Q: The target is a phage protein: MMYTAVHLCPDGGVIRHPDTQEVANIQIGDFDSMDDAIQQACLDLKCTQMHNGTLTKGYGKGGFMVVPTQELEAV

The starting minibinder is: SSYSLEQIAEKVRRIAKENGAADIADEAVRQLKNNHERGGLSPLKALKALHFIFLKTEKGKEVYKDILNEVKQ

Backbone model:
Amino acid sequence: MMYTAVHLCPDGGVIRHPDTQEVANIQIGDFDSMDDAIQQACLDLKCTQMHNGTLTKGYGKGGFMVVPTQELEAV
Amino acid sequence: SSYSLEQIAEKVRRIAKENGAADIADEAVRQLKNNHERGGLSPLKALKALHFIFLKTEKGKEVYKDILNEVKQ
């Protein structure tokens, strides 16, 4: 399944591109599980997984949420 | 079994108020709705993204843990 990393601002809000209003995201790739996609995202984006599965760039720096790419298609 | 956005918002408000953090509740609910309605995240994922706002204080961490415990049931 294809996974993408959704950008989160320091307050946990989804970041959107100002011109297109599209959700800011970085494609991670095709994986058999979300856990595999999360491991790859941590390497690619130099972030760490928190207990609830969100990824942090460090305190006060926001992070990412890994989701199936098709979850964003309806936005 | 699964919670709607409004049900999650109600839990956030109630649990934050019970813990003396009503001011966090209003900000968190606005962000929850933004993450679901404009951000394309499911209600549960929209809540999980709020971890960052609750990490700012020990009270916030406690409130967030309680919210997640209710949602997992």
């Amino acid at each position: 399944m294809m996974y993408t990393a959704v950008h989160l601002c320091p307050d946990g809000g989804v970041i959107r591109h100002p011109d297109t209003q599209e959700v800011a995201n970085i494609q991670i790739g095709d994986f058999d599980s979300m856990d595999d996609a999360i491991q790859q995202a941590c390497l690619d984006l130099k972030c760490t997984q928190m207990h609830n599965g969100t990824l942090t760039k460090g305190y006060g720096k926001g992070g990412f949420m890994v989701v199936p790419t098709q979850e964003l298609e309806a936005v | 079994s699964s919670y709607s956005l409004e049900q999650i918002a109600e839990k956030v408000r109630r649990i934050a108020k019970e813990n003396g953090a009503a001011d966090i509740a209003d900000e968190a609910v606005r962000q929850l709705k933004n993450n679901h309605e404009r951000g394309g995240l499911s209600p549960l994922k929209a809540l999980k993204a709020l971890h960052f706002i609750f990490l700012k204080t020990e009270k916030g961490k406690e409130v967030y843990k309680d919210i997640l415990n209710e949602v997992k049931q």

A: All structures and effects on binding here are computed predictions, not measurements.

Q: What does the binder swap Q31->R do?

A: Predicted affinity hardly changes, so Q31 stays. On helix 2, glutamine rests against the target's G13, while arginine forms a salt bridge with D11 in the same target loop. Pairing those charges brings no clear benefit.

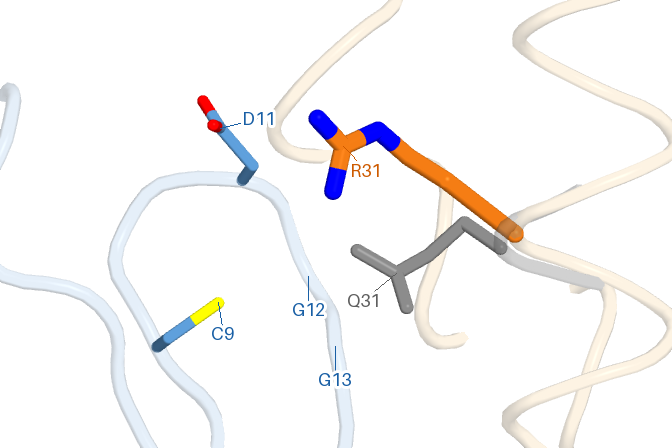
Q31->R, with the old side chain gray, the new one orange and target residues, including D11 and G13, blue. In every panel, a dashed line is a polar contact in that particular model; only those that persist from model to model count as bonds in the text.

Q: And F52->L, on helix 3?

A: It is predicted to weaken binding. The phenylalanine ring lies against target residues L8, D11, G12, M50, T56 and G62. The leucine variant cannot be placed reliably, but its smaller side chain probably covers less of this broad patch.

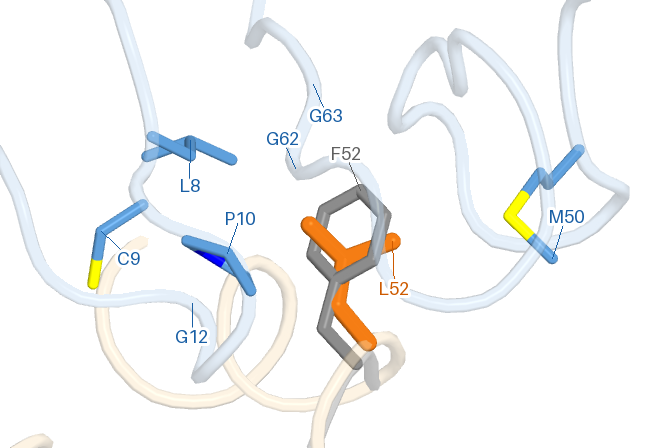
F52->L beside target residues L8, G12, M50 and G62.

Q: How about L41->Q together with I53->V?

A: The predicted effect is negative. The binder's loop residue L41 contacts target V14, while I53 on helix 3 only grazes target D11. The new contacts are uncertain. Polar glutamine may be a poor partner for valine, though either swap could be responsible.

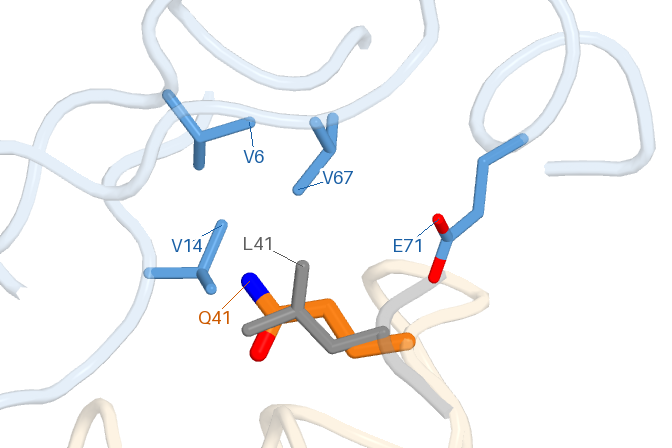
L41->Q laid onto the earlier design's pose, with target residues V6, V14, V67 and E71.

Q: What happens with G40->Y, in the same binder loop?

A: It is predicted to be tolerated, without enough gain to be kept. Glycine skims the target's E71, L72 and V75, whereas tyrosine reaches target V23. There seems to be room for a ring, but little reward for it.

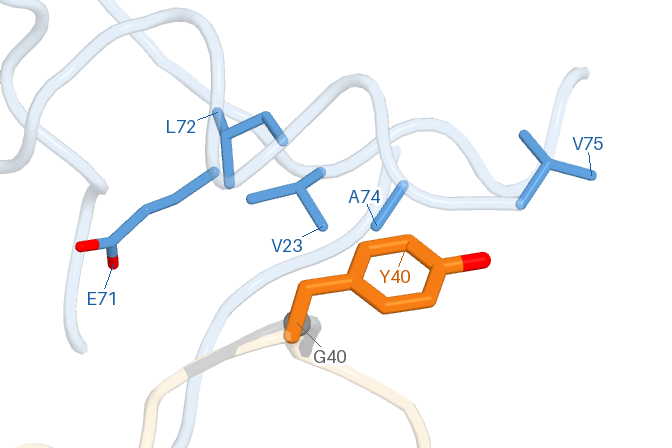
G40->Y near target residues V23, E71, L72 and V75.

Q: And K45->I, on helix 3?

A: Predicted affinity decreases. Lysine lies along the target's V67 and forms a salt bridge with its E71. No dependable placement emerges with isoleucine, whose shorter, uncharged side chain branches near the backbone and may lack the reach this site needs.

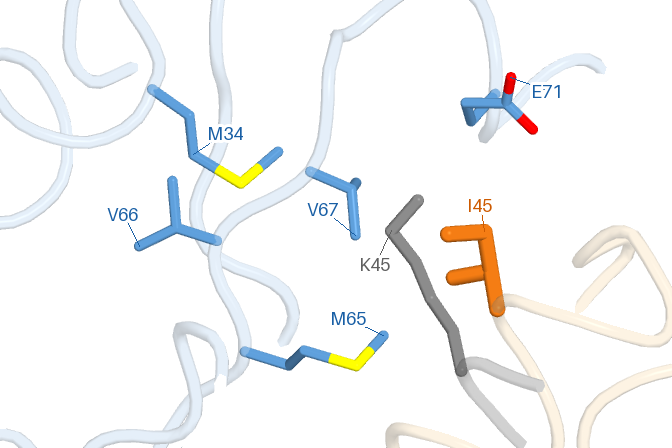
K45->I with target residues M65, V66, V67 and E71.

Q: What if R38->K is combined with K45->F?

A: The predicted effect is neutral, and neither is kept. On helix 2, K38 retains the contact and backbone hydrogen bond with target R16, losing both a close approach of positive charges and a hydrogen bond to target Q21. F45 trades the salt bridge for packing against the target's M65, V67, P68 and E71, and binder S42 gains a hydrogen bond to E71. Gains and losses may cancel.

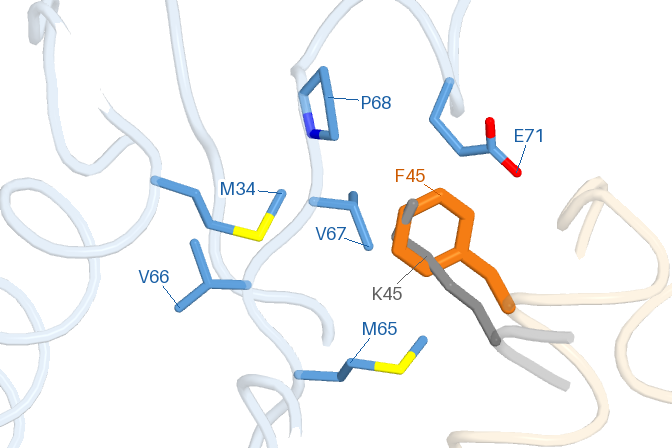
K45->F alongside the target's M65, V67, P68 and E71.

Q: How does G39->I with K45->R fare?

A: The pair is predicted to be damaging. G39, at the end of helix 2, lies just within reach of target V14, R16, V23 and L72. Isoleucine might crowd that space, or arginine might fit against target V67 less well than lysine. With the variant's placement unclear, the contacts cannot settle it.

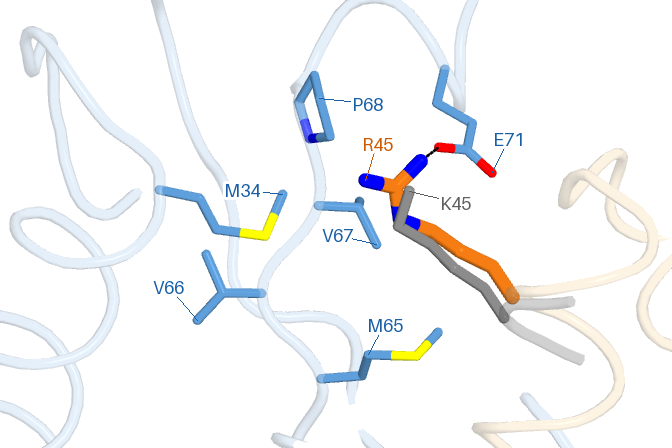
K45->R near target residues M65, V67 and E71.

Q: What about A49->H?

A: Predicted affinity decreases sharply. This alanine on helix 3 sits against L8 in a target strand. Histidine's contacts are unresolved, but its ring is probably too large for the gap.

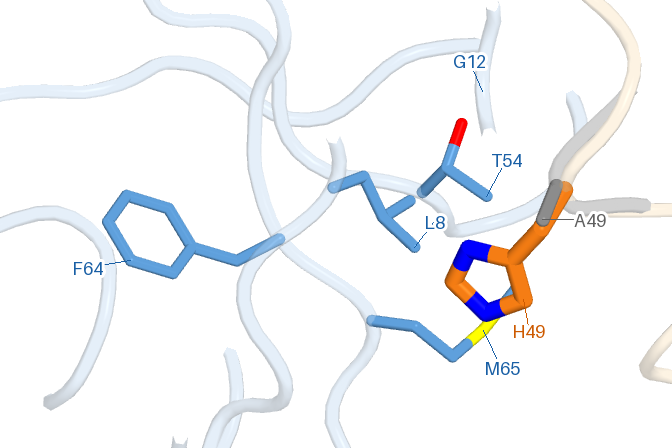
A49->H overlaid on the earlier design's pose, with target residues L8, G12, T54 and M65.

Q: And L41->M plus K45->V?

A: Together they are predicted to weaken binding greatly, so the start remains the best design so far. Both original residues touch target valines, V14 and V67 respectively, and the variant has no trustworthy placement. Valine may share isoleucine's drawback at position 45, but methionine's part cannot be separated out.

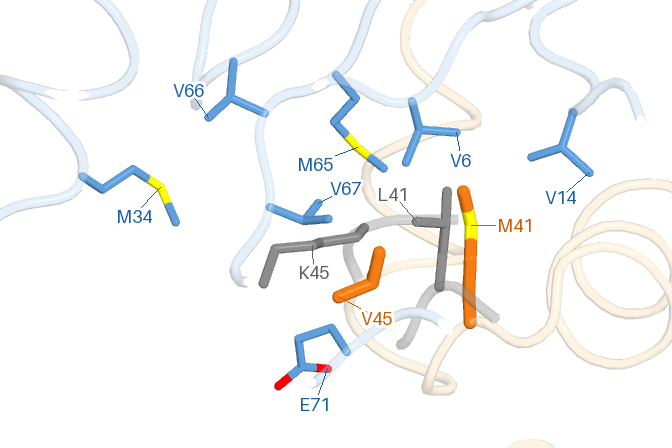
L41->M and K45->V with target residues V14, M65, V67 and E71.

Q: What comes of S42->K with A49->S?

A: This step is predicted to strengthen binding, and both swaps are carried forward. In the binder's loop, S42 had a backbone hydrogen bond to target E71; K42 lies against that glutamate and forms a salt bridge. S49 stays small but only brushes target L8. Meanwhile, binder K45 gives up its own salt bridge to E71 and hydrogen-bonds to the backbone of target V66. This rearrangement may help, though neither swap can be credited alone.

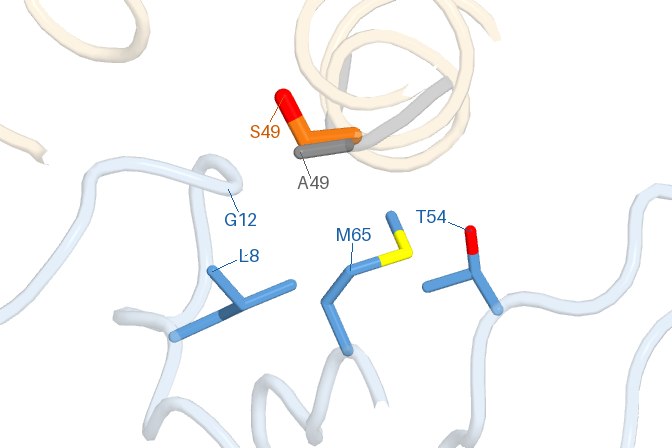
A49->S among target residues L8, G12, T54 and M65.

Q: From there, what does K42->P do?

A: The predicted effect is strongly negative. Proline cannot reproduce lysine's salt bridge with target E71, but serine lacked it too, so a constrained loop backbone may also be to blame. Where this variant sits is uncertain.

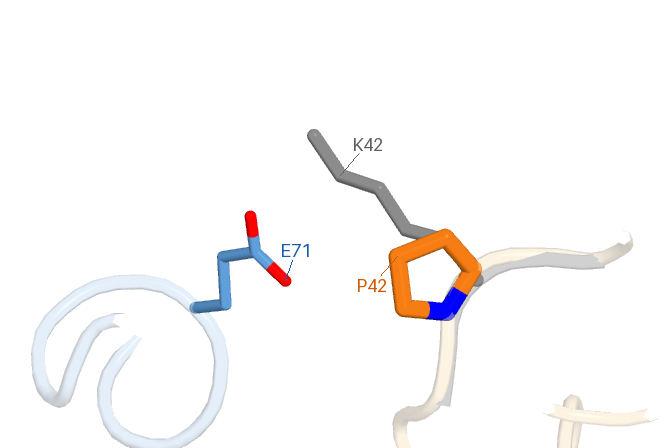
K42->P superimposed on the earlier design's pose, next to target E71.

Q: And Q31->I?

A: Predicted affinity increases, making this the best design so far. Just before the swap, glutamine hydrogen-bonds to the backbone and side chain of target D11. Isoleucine simply nestles against that residue. Given arginine's neutral result in the starting design, shape and nonpolar contact may matter more here than polar pairing.

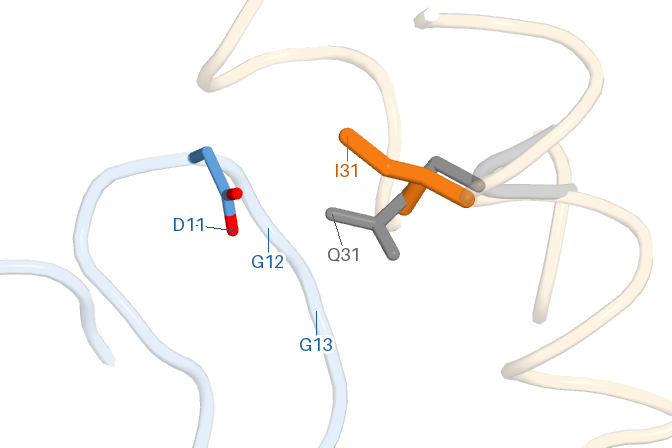
Q31->I beside the target's D11, G12 and G13.

Q: What about K48->Y, on helix 3?

A: It is predicted to be advantageous and is kept. Lysine touched target N52 and made backbone hydrogen bonds with N52 and T54; tyrosine lies against the target's H51 and N52. The binder's own H51 gains a hydrogen bond to target H51, while binder Y64 loses its bond to N52. The flat ring plausibly offers this region a better surface.

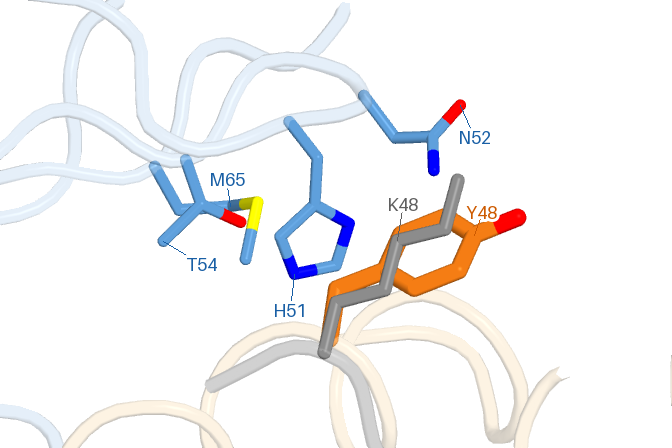
K48->Y with target residues H51, N52, T54 and M65.

Q: How do N35->T and F52->L fare together?

A: They are predicted to be severely damaging. On helix 2, N35 hydrogen-bonds to the backbone of target G12 and V14, which the shorter threonine may fail to reach. Leucine removes the widely contacting F52 ring and was already unfavorable alone. No reliable arrangement is found, and threonine's share is unclear.

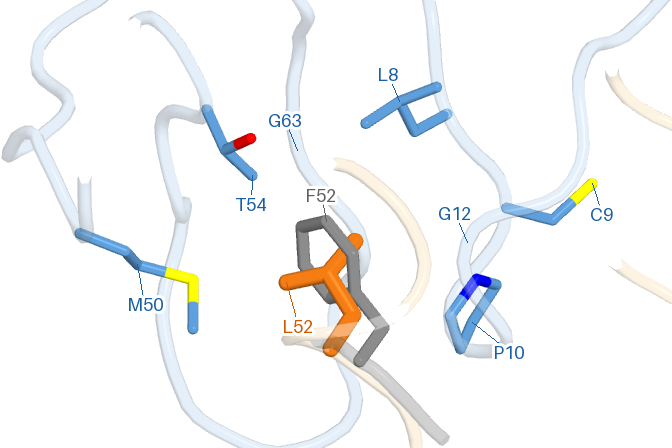
F52->L near the target's L8, G12, M50 and T54.

Q: And R38->K with K72->E?

A: The predicted effect is positive, and both join the best design so far. K38 still touches target R16, without the close approach of like charges. On helix 4, K72 scarcely reached target N52, whereas E72 hydrogen-bonds to the target's H51 and N52. Target H51 also gains binder L68 as a neighbor, while losing binder H51 and Y64. Less repulsion, the new bonds or both could explain the gain.

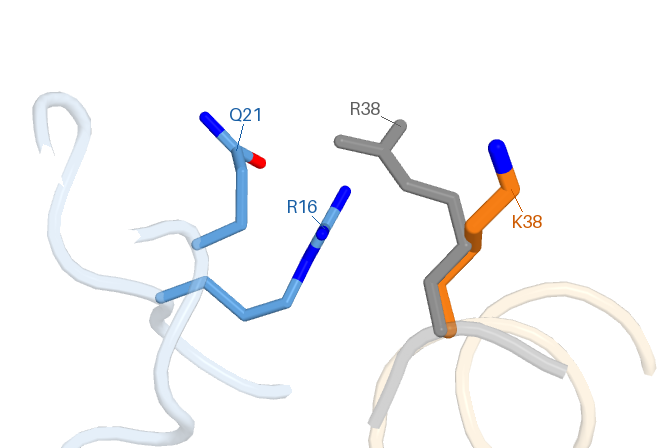
R38->K next to target residues R16 and Q21.

Q: What does S49->D do?

A: It is predicted to weaken binding drastically. Serine lightly touches target L8, D11, G12, T54 and M65. Aspartate's position is uncertain, but it would probably push a negative charge into a tight, partly nonpolar space near D11.

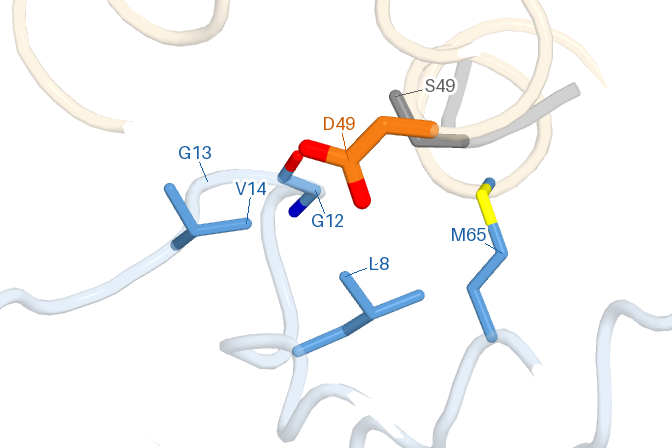
S49->D among target residues L8, G12, V14 and M65.

Q: How about K38->E?

A: Predicted affinity is essentially unchanged, so K38 stays. Glutamate keeps the contact with target R16 and adds a salt bridge. The cost of drawing the charges out of water may offset their attraction.

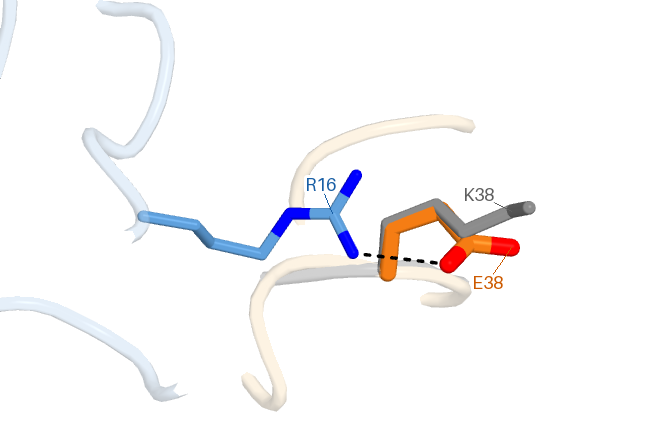
K38->E beside target R16.

Q: And N35->L with K45->Y?

A: This step brings a large decrease in predicted affinity. Leucine's side chain cannot make N35's hydrogen bonds to the target loop. K45 by now bonds to the backbone of target N52 and V66 and rests on M65 and V67, an arrangement tyrosine may disturb. The new contacts cannot be established. Since a ring at 45 was tolerated in an earlier pair, N35->L is the likelier cause, though it is not isolated.

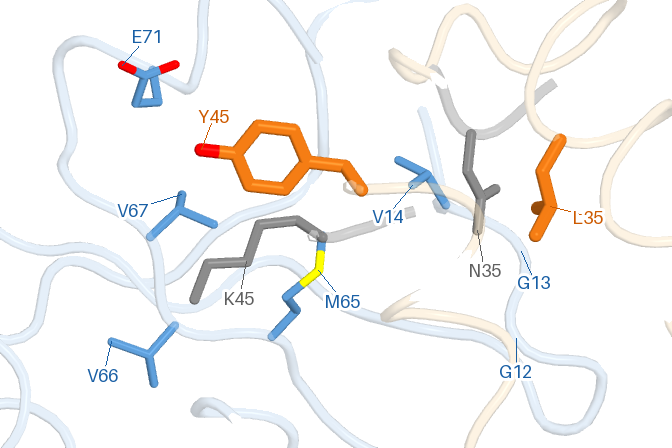
N35->L and K45->Y with target residues G12, V14, M65 and V67.

Q: Which design is best overall?

A: The one carrying Q31->I, R38->K, S42->K, K48->Y, A49->S and K72->E. Its interface is confidently modelled, and its predicted affinity is far higher than that of the start.

Its sequence is: SSYSLEQIAEKVRRIAKENGAADIADEAVRILKNNHEKGGLKPLKALYSLHFIFLKTEKGKEVYKDILNEVEQ

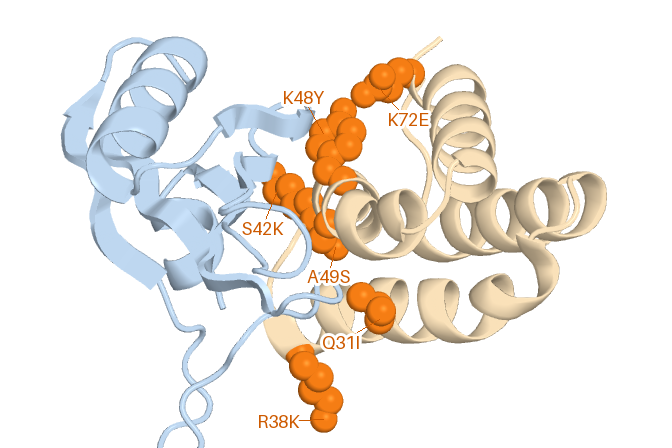
The whole final complex, with the target pale blue, the binder pale orange and side chains that differ from the start as orange spheres.

Q: What does this target want from a binder?

A: The predictions favor an aromatic F52 across the target patch around L8 and M50, N35 bonding to the backbone of target G12 and V14, and nonpolar L41 against V14. They also favor isoleucine at 31 beside target D11, tyrosine at 48 on target H51 and N52, and a long side chain such as lysine at 45 along target M65 and V67. Lysine at 42 facing target E71 and glutamate at 72 facing target H51 and N52 look useful, although each arrived with another swap. Binder position 49 does best small and uncharged, while 38 accepts either charge.

The predictions disfavor leucine at 52, histidine or aspartate at 49, proline at 42 and isoleucine at 45. Paired swaps also caution against valine at 45 and against replacing N35 or L41. An added salt bridge at 31 or 38 is not in itself enough to raise predicted affinity.